# Antibody substitutions against an Arm DNA-binding domain

The target is an Arm DNA-binding domain-containing protein from an unclassified Mucilaginibacter.

Target sequence: MKTSQSFRVYFTIKSDKAKDGRAPLYAAVTVNKEKAFIALKQQISLSIWDFGKGAAKGTRDESRTVNAYLDEVRLSLGNCYKELLLKG

Starting antibody Fv, numbered sequentially along each chain: VH: EVQLLESGGGLVQPGGSLRLSCAASGFDDDDILKMWVRQAPGKGLEWVSSIESIFDQTFYADTVKGRFTISRDNSKNTLYLQMNSLRAEDTAVYYCARRKGPQSYGLDYWGQGTLVTVSS VL: QSALTQPASVSGSPGQSITISCTGTSSDIGDDDDVSWYQQHPGKAPKLMIYDVSKRPSGVSNRFSGSKSGNTASLTISGLQAEDEADYYCSSNGPYGSLVFGTGTKVTVL

Modelled complex:
């Protein structure tokens, strides 16, 4: 509905910070081409991360749990953005 | 118009080097995963290398690891593939490909390809 | 990781429906919804026809549909037309930013 601004959330991991095959998750938030990064204080196995989708691969327990968490984060960030637009 | 244009292909002897470029126009800087895909004459598609644009993390097929380097110049919206120690089996058309935005989950943008021929 | 297995060729007459299979393992197809299909005419770059198993990009005819069952994904082309004669590749996302392609299927329109 709001076409005058853009808002995107993408998730990734930092492979170079991996310990025991697990790497920390980050959110990249873009508003009108300005980017911010948020460390999510979660880790995931390198072998199940899908960099193209920004999500965990498959439907196994770890993937399902992480993807549910990422969905909650996406919703929370989206709600924060909508609240800021409404106050403007 | 969204466009990808590869360049830098050509004929090179085994052991030689080439640098491929892929100029992008009409894209936002929101595309997440950029890649090179090659196709040997009469053969199928083969993934070569990817770079994710958030932290510039790079990935390579085992067949090219140590010889090829993917990189990008965000200021020129250009993707590169440095190919060293070339072998006959590297002969192929090289495509750059990417996906537009995080809501597109396939490679919906491809260049027309640039031919690399490695022959004595 | 091995390529996904496709039949080398499939043929049909105009107006018929054909199906192209793409078989992998539970780790590349069975447990994932990341299967894509590409059409490639001779001398041209591949074109995305299907992503996420069954979704069509804008501008792709609804004659193209995708599905999967177990470790096999399928591309169905209904109302086959001469322009559908091309090579078709499936793909699935691999680990570490990789992409796995199928072996390719040549579609011939009789």
């Amino acid at each position: 509905m709001k076409t005058s601004q853009s808002f995107r959330v993408y998730f990734t991991i930092k492979s170079d910070k991996a310990k025991d095959g697990r790497a920390p998750l980050y959110a990249a938030v873009t508003v009108n081409k300005e980017k911010a990064f948020i460390a999510l204080k979660q880790q995931i196995s390198l072998s199940i991360w899908d960099f193209g989708k920004g999500a965990a691969k498959g439907t196994r327990d770890e993937s399902r749990t992480v993807n549910a968490y990422l969905d909650e984060v996406r919703l929370s960030l989206g709600n924060c953005y909508k609240e800021l637009l409404l106050k403007g | 118009e969204v466009q990808l244009l590869e360049s830098g292909g050509g004929l090179v002897q085994p052991g030689g080097s080439l640098r491929l470029s892929c100029a992008a126009s009409g894209f936002d800087d929101d595309d997440i995963l950029k890649m090179w895909v090659r196709q040997a004459p009469g053969k199928g598609l083969e993934w070569v290398s990817s770079i994710e644009s958030i932290f510039d993390q790079t990935f390579y097929a085992d067949t090219v690891k140590g010889r090829f380097t993917i990189s990008r110049d965000n200021s020129k919206n250009t993707l590169y593939l440095q190919m060293n120690s070339l072998r006959a089996e590297d002969t192929a058309v090289y495509y750059c490909a990417r996906r537009k935005g995080p809501q597109s989950y396939g490679l919906d943008y491809w260049g027309q390809g640039t031919l690399v021929t490695v022959s004595s | 990781q091995s390529a996904l297995t496709q039949p080398a060729s499939v043929s049909g007459s105009p107006g018929q429906s054909i199906t192209i299979s793409c078989t992998g393992t539970s780790s590349d197809i069975g447990d994932d919804d990341d299967v894509s299909w590409y059409q490639q005419h001779p001398g041209k770059a591949p074109k995305l026809m299907i992503y996420d198993v069954s979704k069509r990009p804008s501008g792709v005819s609804n004659r193209f549909s995708g599905s999967k069952s177990g470790n096999t994904a399928s591309l169905t082309i209904s109302g086959l037309q001469a322009e559908d004669e091309a090579d078709y590749y499936c793909s699935s996302n691999g680990p570490y930013g990789s992409l796995v392609f199928g072996t390719g299927t040549k579609v011939t329109v009789l």

All structures and binding effects here are computed, so however plausible they seem, they remain unmeasured predictions.

## Heavy-chain Leu33Pro and Ile54Val

What happens when two hydrophobic side chains shrink?

Prediction: The modelled interface deteriorates. In CDR-H1, Leu33 rests against target loop residues Phe51 and Gly52, which proline only grazes. In CDR-H2, Val54 keeps isoleucine's contacts with target strand residues Tyr10, Thr12, Ala28 and Phe37. Poorer cover of the loop may be the cost, and the starting sequence remains the working design.

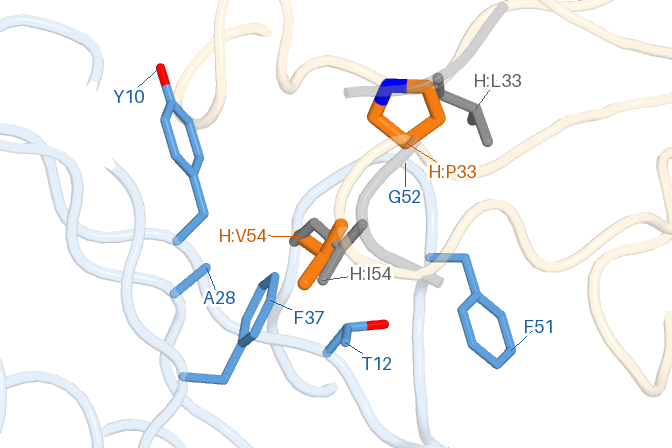
Heavy-chain Leu33Pro and Ile54Val with target Tyr10, Phe37 and Phe51; old side chains are gray, new ones orange and target residues blue. These views use one predicted model apiece and draw its polar contacts as dashes; a bond that most other predictions lack is treated as absent in the text.

## Heavy-chain Glu52Phe and light-chain Tyr96Pro

Does target Phe51 welcome more nonpolar neighbours?

Prediction: This candidate is expected to hurt binding and is dropped. Heavy-chain Phe52 meets target Phe51 as glutamate did, and Pro96 in CDR-L3 reaches it while still touching target Leu46. However, heavy-chain Leu33 loses the target loop, so the new contacts may merely displace old ones.

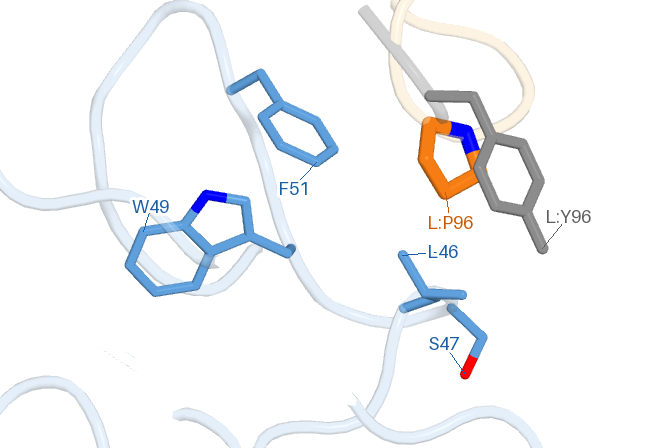
Light-chain Tyr96Pro with target Leu46 and Phe51.

## Heavy-chain Asp30Glu and light-chain Asp31Asn

What if one acid lengthens and another loses its charge?

Prediction: Modelled binding hardly changes, so the working design stays. Heavy-chain Glu30 preserves the salt bridge to target Arg8 and adds a backbone hydrogen bond to target Tyr10. Light-chain Asn31 gives up a salt bridge to target Arg60 and a backbone bond to target Thr59. Gains and losses may cancel.

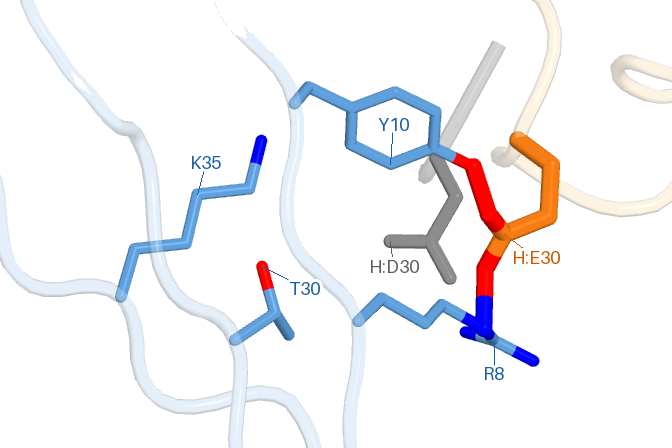
Heavy-chain Asp30Glu with target Arg8 and Tyr10.

## Heavy-chain Glu52Pro and light-chain Pro95Arg

Can one loop gain a proline while another loses one?

Prediction: The pair is predicted to weaken binding greatly and is discarded. Heavy-chain position 52 loses target Phe51, and light-chain Arg95 finds no steady partner. Heavy-chain Phe55 gains contacts on the target strands while its neighbour Ile54 loses some. Proline restricts the backbone, so either substitution could distort its loop.

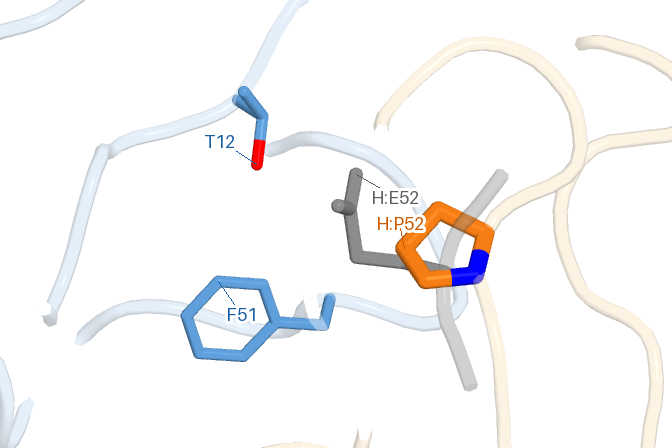
Heavy-chain Glu52Pro with target Thr12 and Phe51.

## Heavy-chain Glu52Asn and light-chain Gly30Arg

What follows from removing an acid and adding a base?

Prediction: The modelled interface improves, and this becomes the working design. Heavy-chain Asn52 only brushes target Phe51, and light-chain Arg30 sits near the like charge of target Lys57, so neither offers an obvious gain. The pose shifts: heavy-chain Ile54 trades target Thr12 and Ala28 for a backbone hydrogen bond to Lys35, while heavy-chain Phe55 gains target Tyr10 and Phe11. The previous candidate rearranged similarly, so this packing alone cannot explain the result.

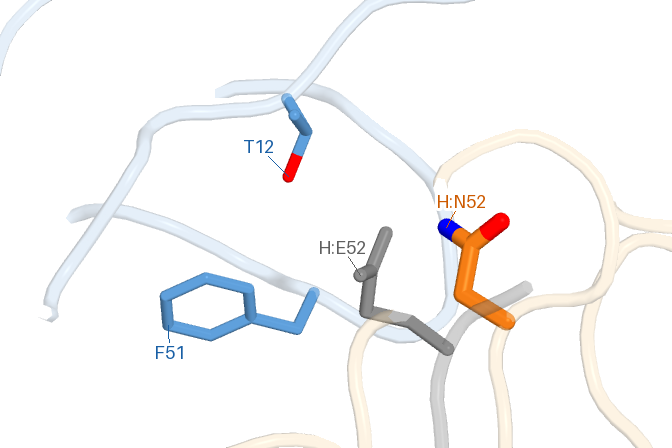
Heavy-chain Glu52Asn with target Thr12 and Phe51.

## Heavy-chain Asp29Met and Phe59Leu

Can aliphatic side chains replace an acid and an aromatic ring?

Prediction: Binding is expected to suffer severely, and neither substitution is kept. Heavy-chain Asp29 lay at the fringe of target Arg8, and heavy-chain Phe59 leaned against target Phe51. The candidate cannot be placed reliably on the target, so the loss of aromatic pairing is only a possible cause.

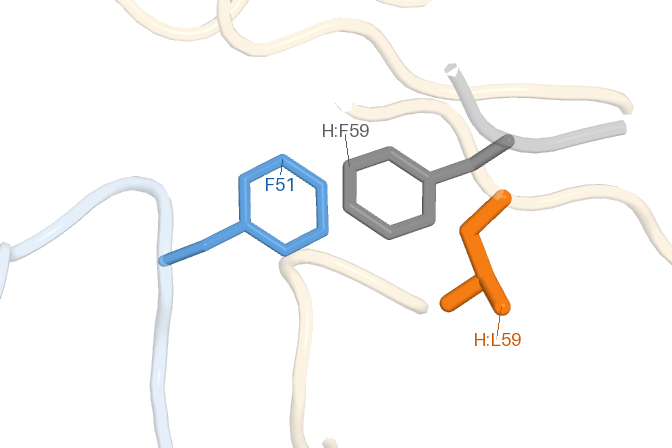
Heavy-chain Phe59Leu with target Phe51.

## Light-chain Arg30Asp and Gly97Ser

Does reversing a charge near target Lys57 help?

Prediction: The modelled interface deteriorates sharply, leaving the working design unchanged. Light-chain Asp30 removes the like-charge pairing but forms no steady contact. Light-chain Ser97 reaches target Phe51, while light-chain Asp32 loses target Gly58. These small differences do not explain so large a drop.

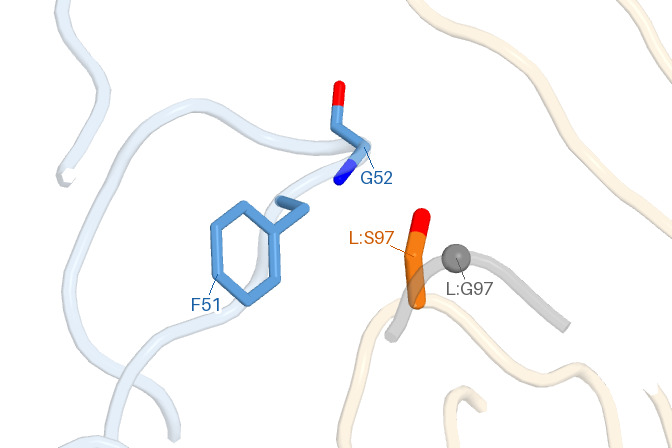
Light-chain Gly97Ser with target Phe51 and Gly52.

## Heavy-chain Ile32Pro and light-chain Gly97Ala

How do two less flexible residues fare?

Prediction: Together they are predicted to strengthen binding, and both enter the working design. Heavy-chain Pro32 retains isoleucine's contact with target Tyr10. Light-chain Ala97 sets a methyl group against target Phe51, which glycine scarcely reached. Steadier loops and added nonpolar contact could both contribute.

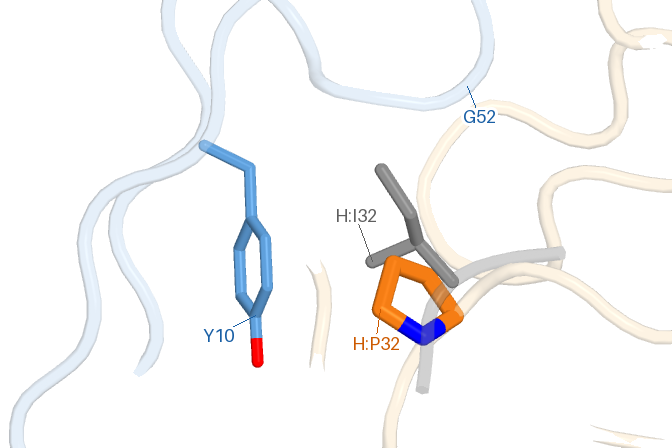
Heavy-chain Ile32Pro with target Tyr10 and Gly52.

## Heavy-chain Lys34Arg and Tyr105Trp

Is a larger ring useful in CDR-H3?

Prediction: Expected binding stays about level, and the pair is not adopted. Heavy-chain Tyr105 lies along target Asp50, Gly52 and Lys53, hydrogen bonding to Asp50 and the Gly52 backbone. Tryptophan keeps the Asp50 bond but loses the backbone bond and the Lys53 contact. Heavy-chain position 34 has no steady target partner either way.

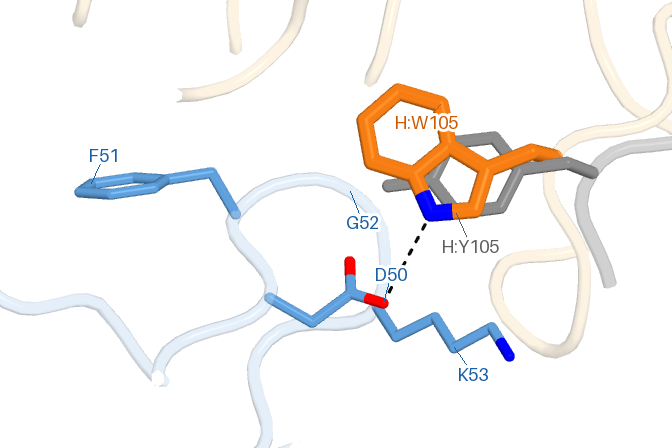
Heavy-chain Tyr105Trp with target Asp50, Gly52 and Lys53.

## Heavy-chain Pro102Glu and light-chain Tyr96Gly

What comes of adding a charge and removing a ring?

Prediction: These substitutions are expected to hurt badly and are set aside. Heavy-chain Glu102 reaches target Tyr10 and forms a salt bridge with target Arg74, but light-chain Gly96 largely abandons tyrosine's contact with target Phe51. Heavy-chain Phe55 also loses target Tyr10 and Phe11. The salt bridge apparently cannot repay the lost aromatic packing.

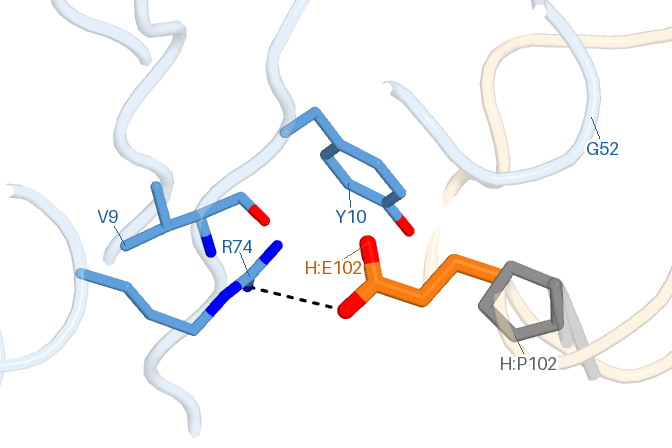
Heavy-chain Pro102Glu with target Tyr10 and Arg74.

## Heavy-chain Asp29Glu and Ile54Trp

Do larger side chains suit the target strands?

Prediction: Modelled binding weakens, so the working design stands. Heavy-chain Glu29 forms a salt bridge with target Arg8, as aspartate does in the working design. Heavy-chain Trp54 spreads beyond target Tyr10 and Lys35 to Arg8, Ala28 and Thr30, but loses the backbone hydrogen bond to Lys35. That bond may matter more than wider coverage.

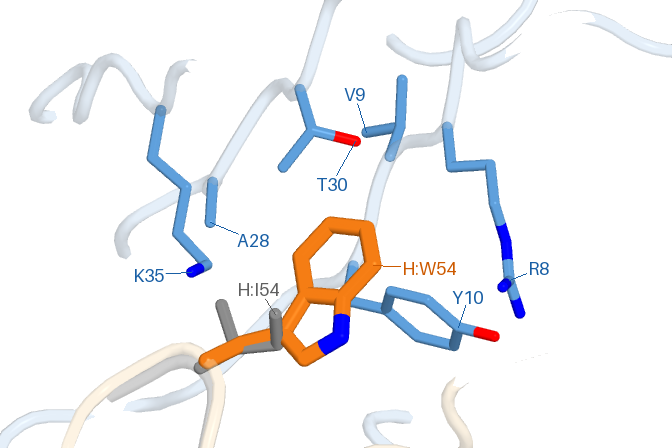
Heavy-chain Ile54Trp with target Tyr10, Thr30 and Lys35.

## Heavy-chain Pro32Phe and Gln57Gly

What if one side chain grows and another disappears?

Prediction: The modelled interface deteriorates drastically, and the candidate is dropped. Heavy-chain Pro32 sat against target Tyr10, while heavy-chain Gln57 hydrogen bonded to target Thr12 and the Ile13 backbone. Glycine cannot supply those side-chain bonds, and phenylalanine might crowd the tyrosine. With no dependable pose, both explanations are tentative.

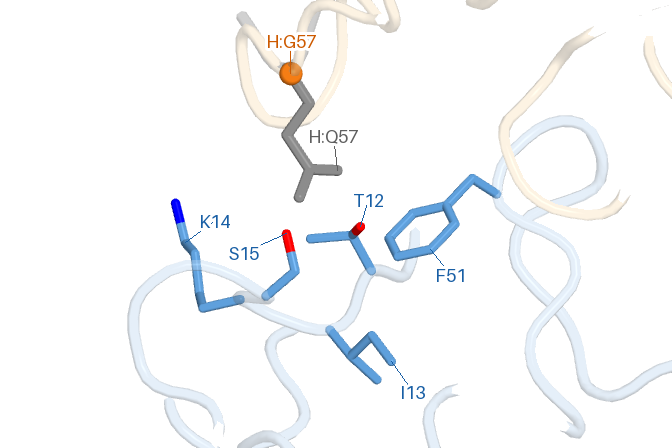
Heavy-chain Gln57Gly, overlaid on the earlier design's pose, with target Thr12, Ile13 and Phe51.

## Heavy-chain Phe55Asp and light-chain Tyr96Met

Can an acid and a flexible chain stand in for two aromatic residues?

Prediction: A large loss of binding is predicted, so neither is retained. Heavy-chain Phe55 covers target Tyr10, Phe11, Thr12, Ala27, Ala28 and Phe37. Aspartate keeps only Phe37 and a hydrogen bond to Thr12, and its charge probably suits this largely nonpolar patch poorly. Light-chain Met96 still touches target Phe51, though it may contribute to the loss.

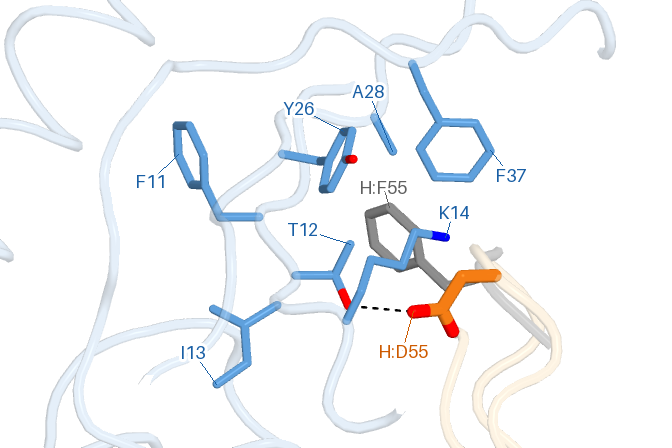
Heavy-chain Phe55Asp with target Thr12, Ala28 and Phe37.

## Heavy-chain Pro32Ala and light-chain Asp32Asn

How much do two modest substitutions matter?

Prediction: They are expected to hurt, and the working design is kept. Heavy-chain Ala32 loses proline's contact with target Tyr10, a plausible cost. Light-chain Asn32 loses only faint contact with target Lys57 and Gly58.

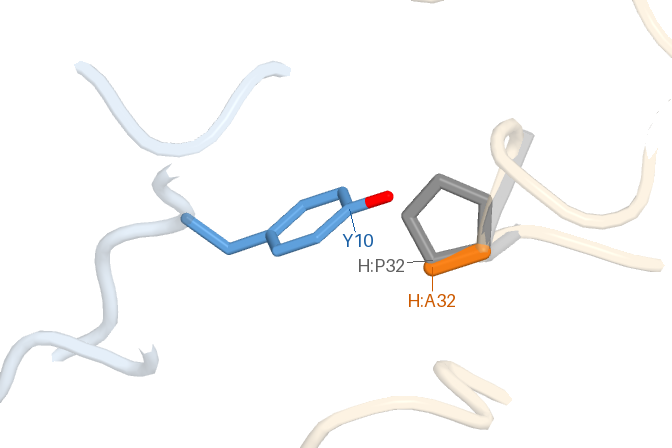
Heavy-chain Pro32Ala with target Tyr10.

## Heavy-chain Ser53Val and Asp108Ala

Do positions with little or no target contact count?

Prediction: The modelled interface improves, and both substitutions join the working design. Heavy-chain Val53, like serine, only skims target Lys35, and heavy-chain position 108 still has no steady partner. Heavy-chain Asp30 gains packing against target Arg8. The benefit may come indirectly through loop shape, since the direct contacts explain little.

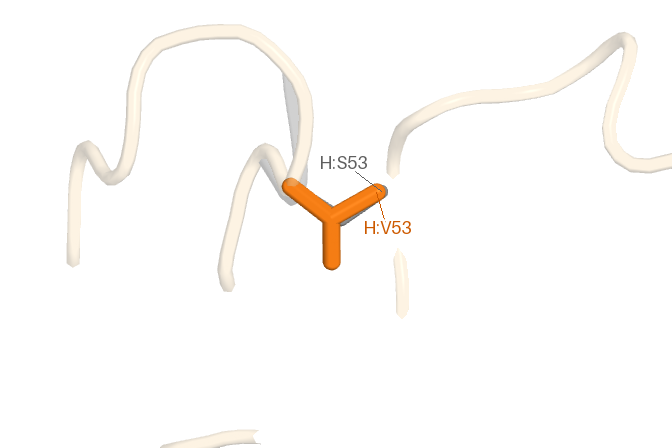
Close-up of heavy-chain Ser53Val, with no target residue near enough to draw.

## Heavy-chain Tyr105Trp and light-chain Pro95Asp

How does tryptophan fare with a different companion?

Prediction: Binding is predicted to be essentially unchanged, and the pair is left out. Heavy-chain Trp105 again keeps its bond to target Asp50 while losing target Lys53 and the Gly52 backbone bond. Light-chain Asp95, like proline, has no lasting target contact. Either ring seems acceptable at heavy-chain position 105.

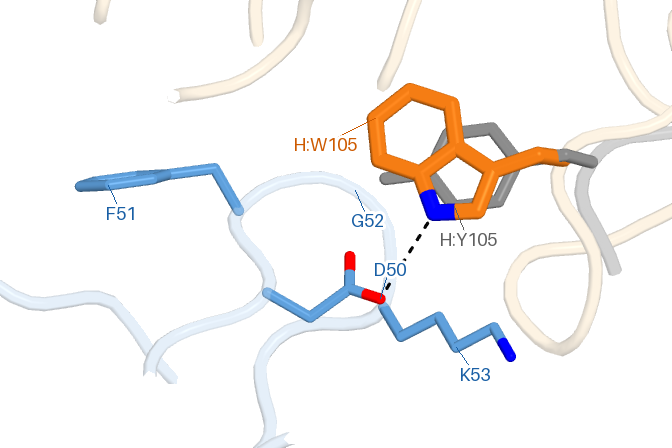
Heavy-chain Tyr105Trp with target Asp50, Gly52 and Lys53.

## Heavy-chain Asp30Arg and Pro32Ser

What happens when the acid facing target Arg8 turns basic?

Prediction: The modelled interface holds roughly steady, and the working design stays. Heavy-chain Arg30 still lies against target Arg8 but loses the salt bridge and the backbone bond to target Tyr10. Heavy-chain Ser32 keeps the Tyr10 contact that alanine lost. The salt bridge appears dispensable here.

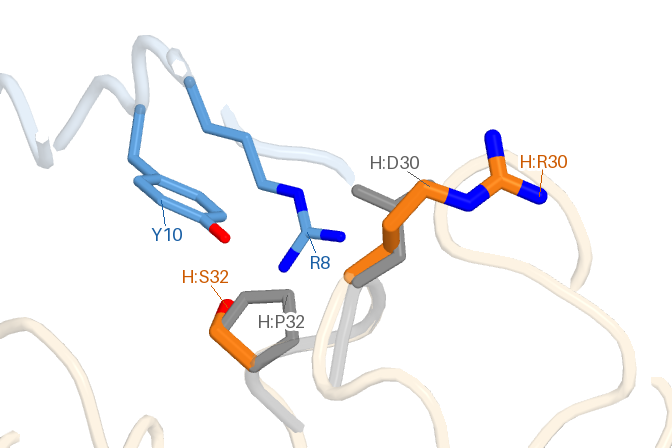
Heavy-chain Asp30Arg and Pro32Ser with target Arg8 and Tyr10.

## Heavy-chain Asp28Ser and Pro102Arg

What does a more positive heavy chain bring?

Prediction: The pair is expected neither to help nor to hurt appreciably, and is not adopted. Heavy-chain Ser28 loses a marginal contact with target Arg8. Heavy-chain Arg102 reaches target Tyr10, whereas proline only grazed target Gly52 and Lys53, but this brings no evident net gain.

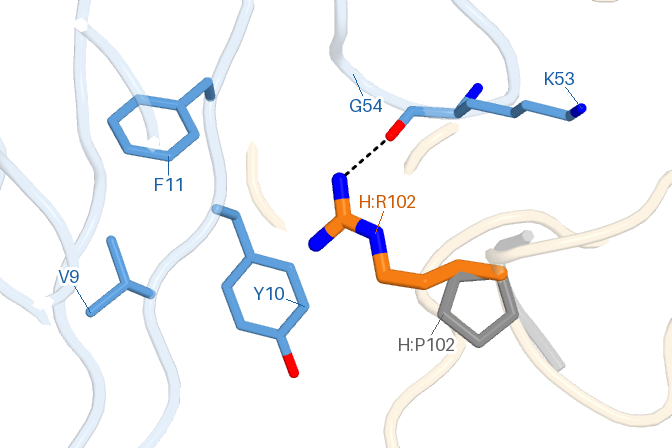
Heavy-chain Pro102Arg with target Tyr10 and Lys53.

## The final design and what this target wants

The best design carries heavy-chain Ile32Pro, Glu52Asn, Ser53Val and Asp108Ala with light-chain Gly30Arg and Gly97Ala. Its interface is confidently modelled, and it is predicted to bind far better than the start.

Final sequence: VH: EVQLLESGGGLVQPGGSLRLSCAASGFDDDDPLKMWVRQAPGKGLEWVSSINVIFDQTFYADTVKGRFTISRDNSKNTLYLQMNSLRAEDTAVYYCARRKGPQSYGLAYWGQGTLVTVSS VL: QSALTQPASVSGSPGQSITISCTGTSSDIRDDDDVSWYQQHPGKAPKLMIYDVSKRPSGVSNRFSGSKSGNTASLTISGLQAEDEADYYCSSNGPYASLVFGTGTKVTVL

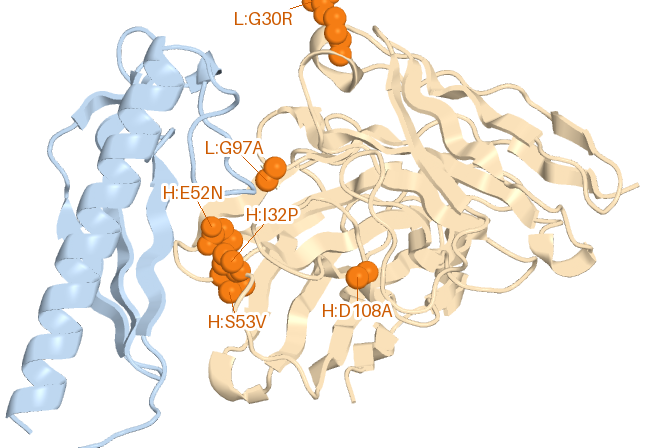
The final complex, with the target pale blue, the binder pale orange and side chains that differ from the start as orange spheres.

Because substitutions came in pairs, individual preferences are inferences. On the target strands, the predictions favor an aromatic heavy-chain Phe55 across the patch from Tyr10 to Phe37. Heavy-chain Pro32 and Ile54 add compact nonpolar contact with target Tyr10, and heavy-chain Gln57 supplies hydrogen bonds to target Thr12 and Ile13.

At the target loop, they favor surrounding Phe51 with the rings of heavy-chain Phe59 and light-chain Tyr96, plus the small light-chain Ala97. Heavy-chain position 105 suits an aromatic residue that can hydrogen bond to target Asp50.

The predictions argue against charge at heavy-chain position 55, shrinking or enlarging heavy-chain Ile54, proline or phenylalanine at heavy-chain position 52, and trading the rings around target Phe51 or the bonds of heavy-chain Gln57 for gains elsewhere.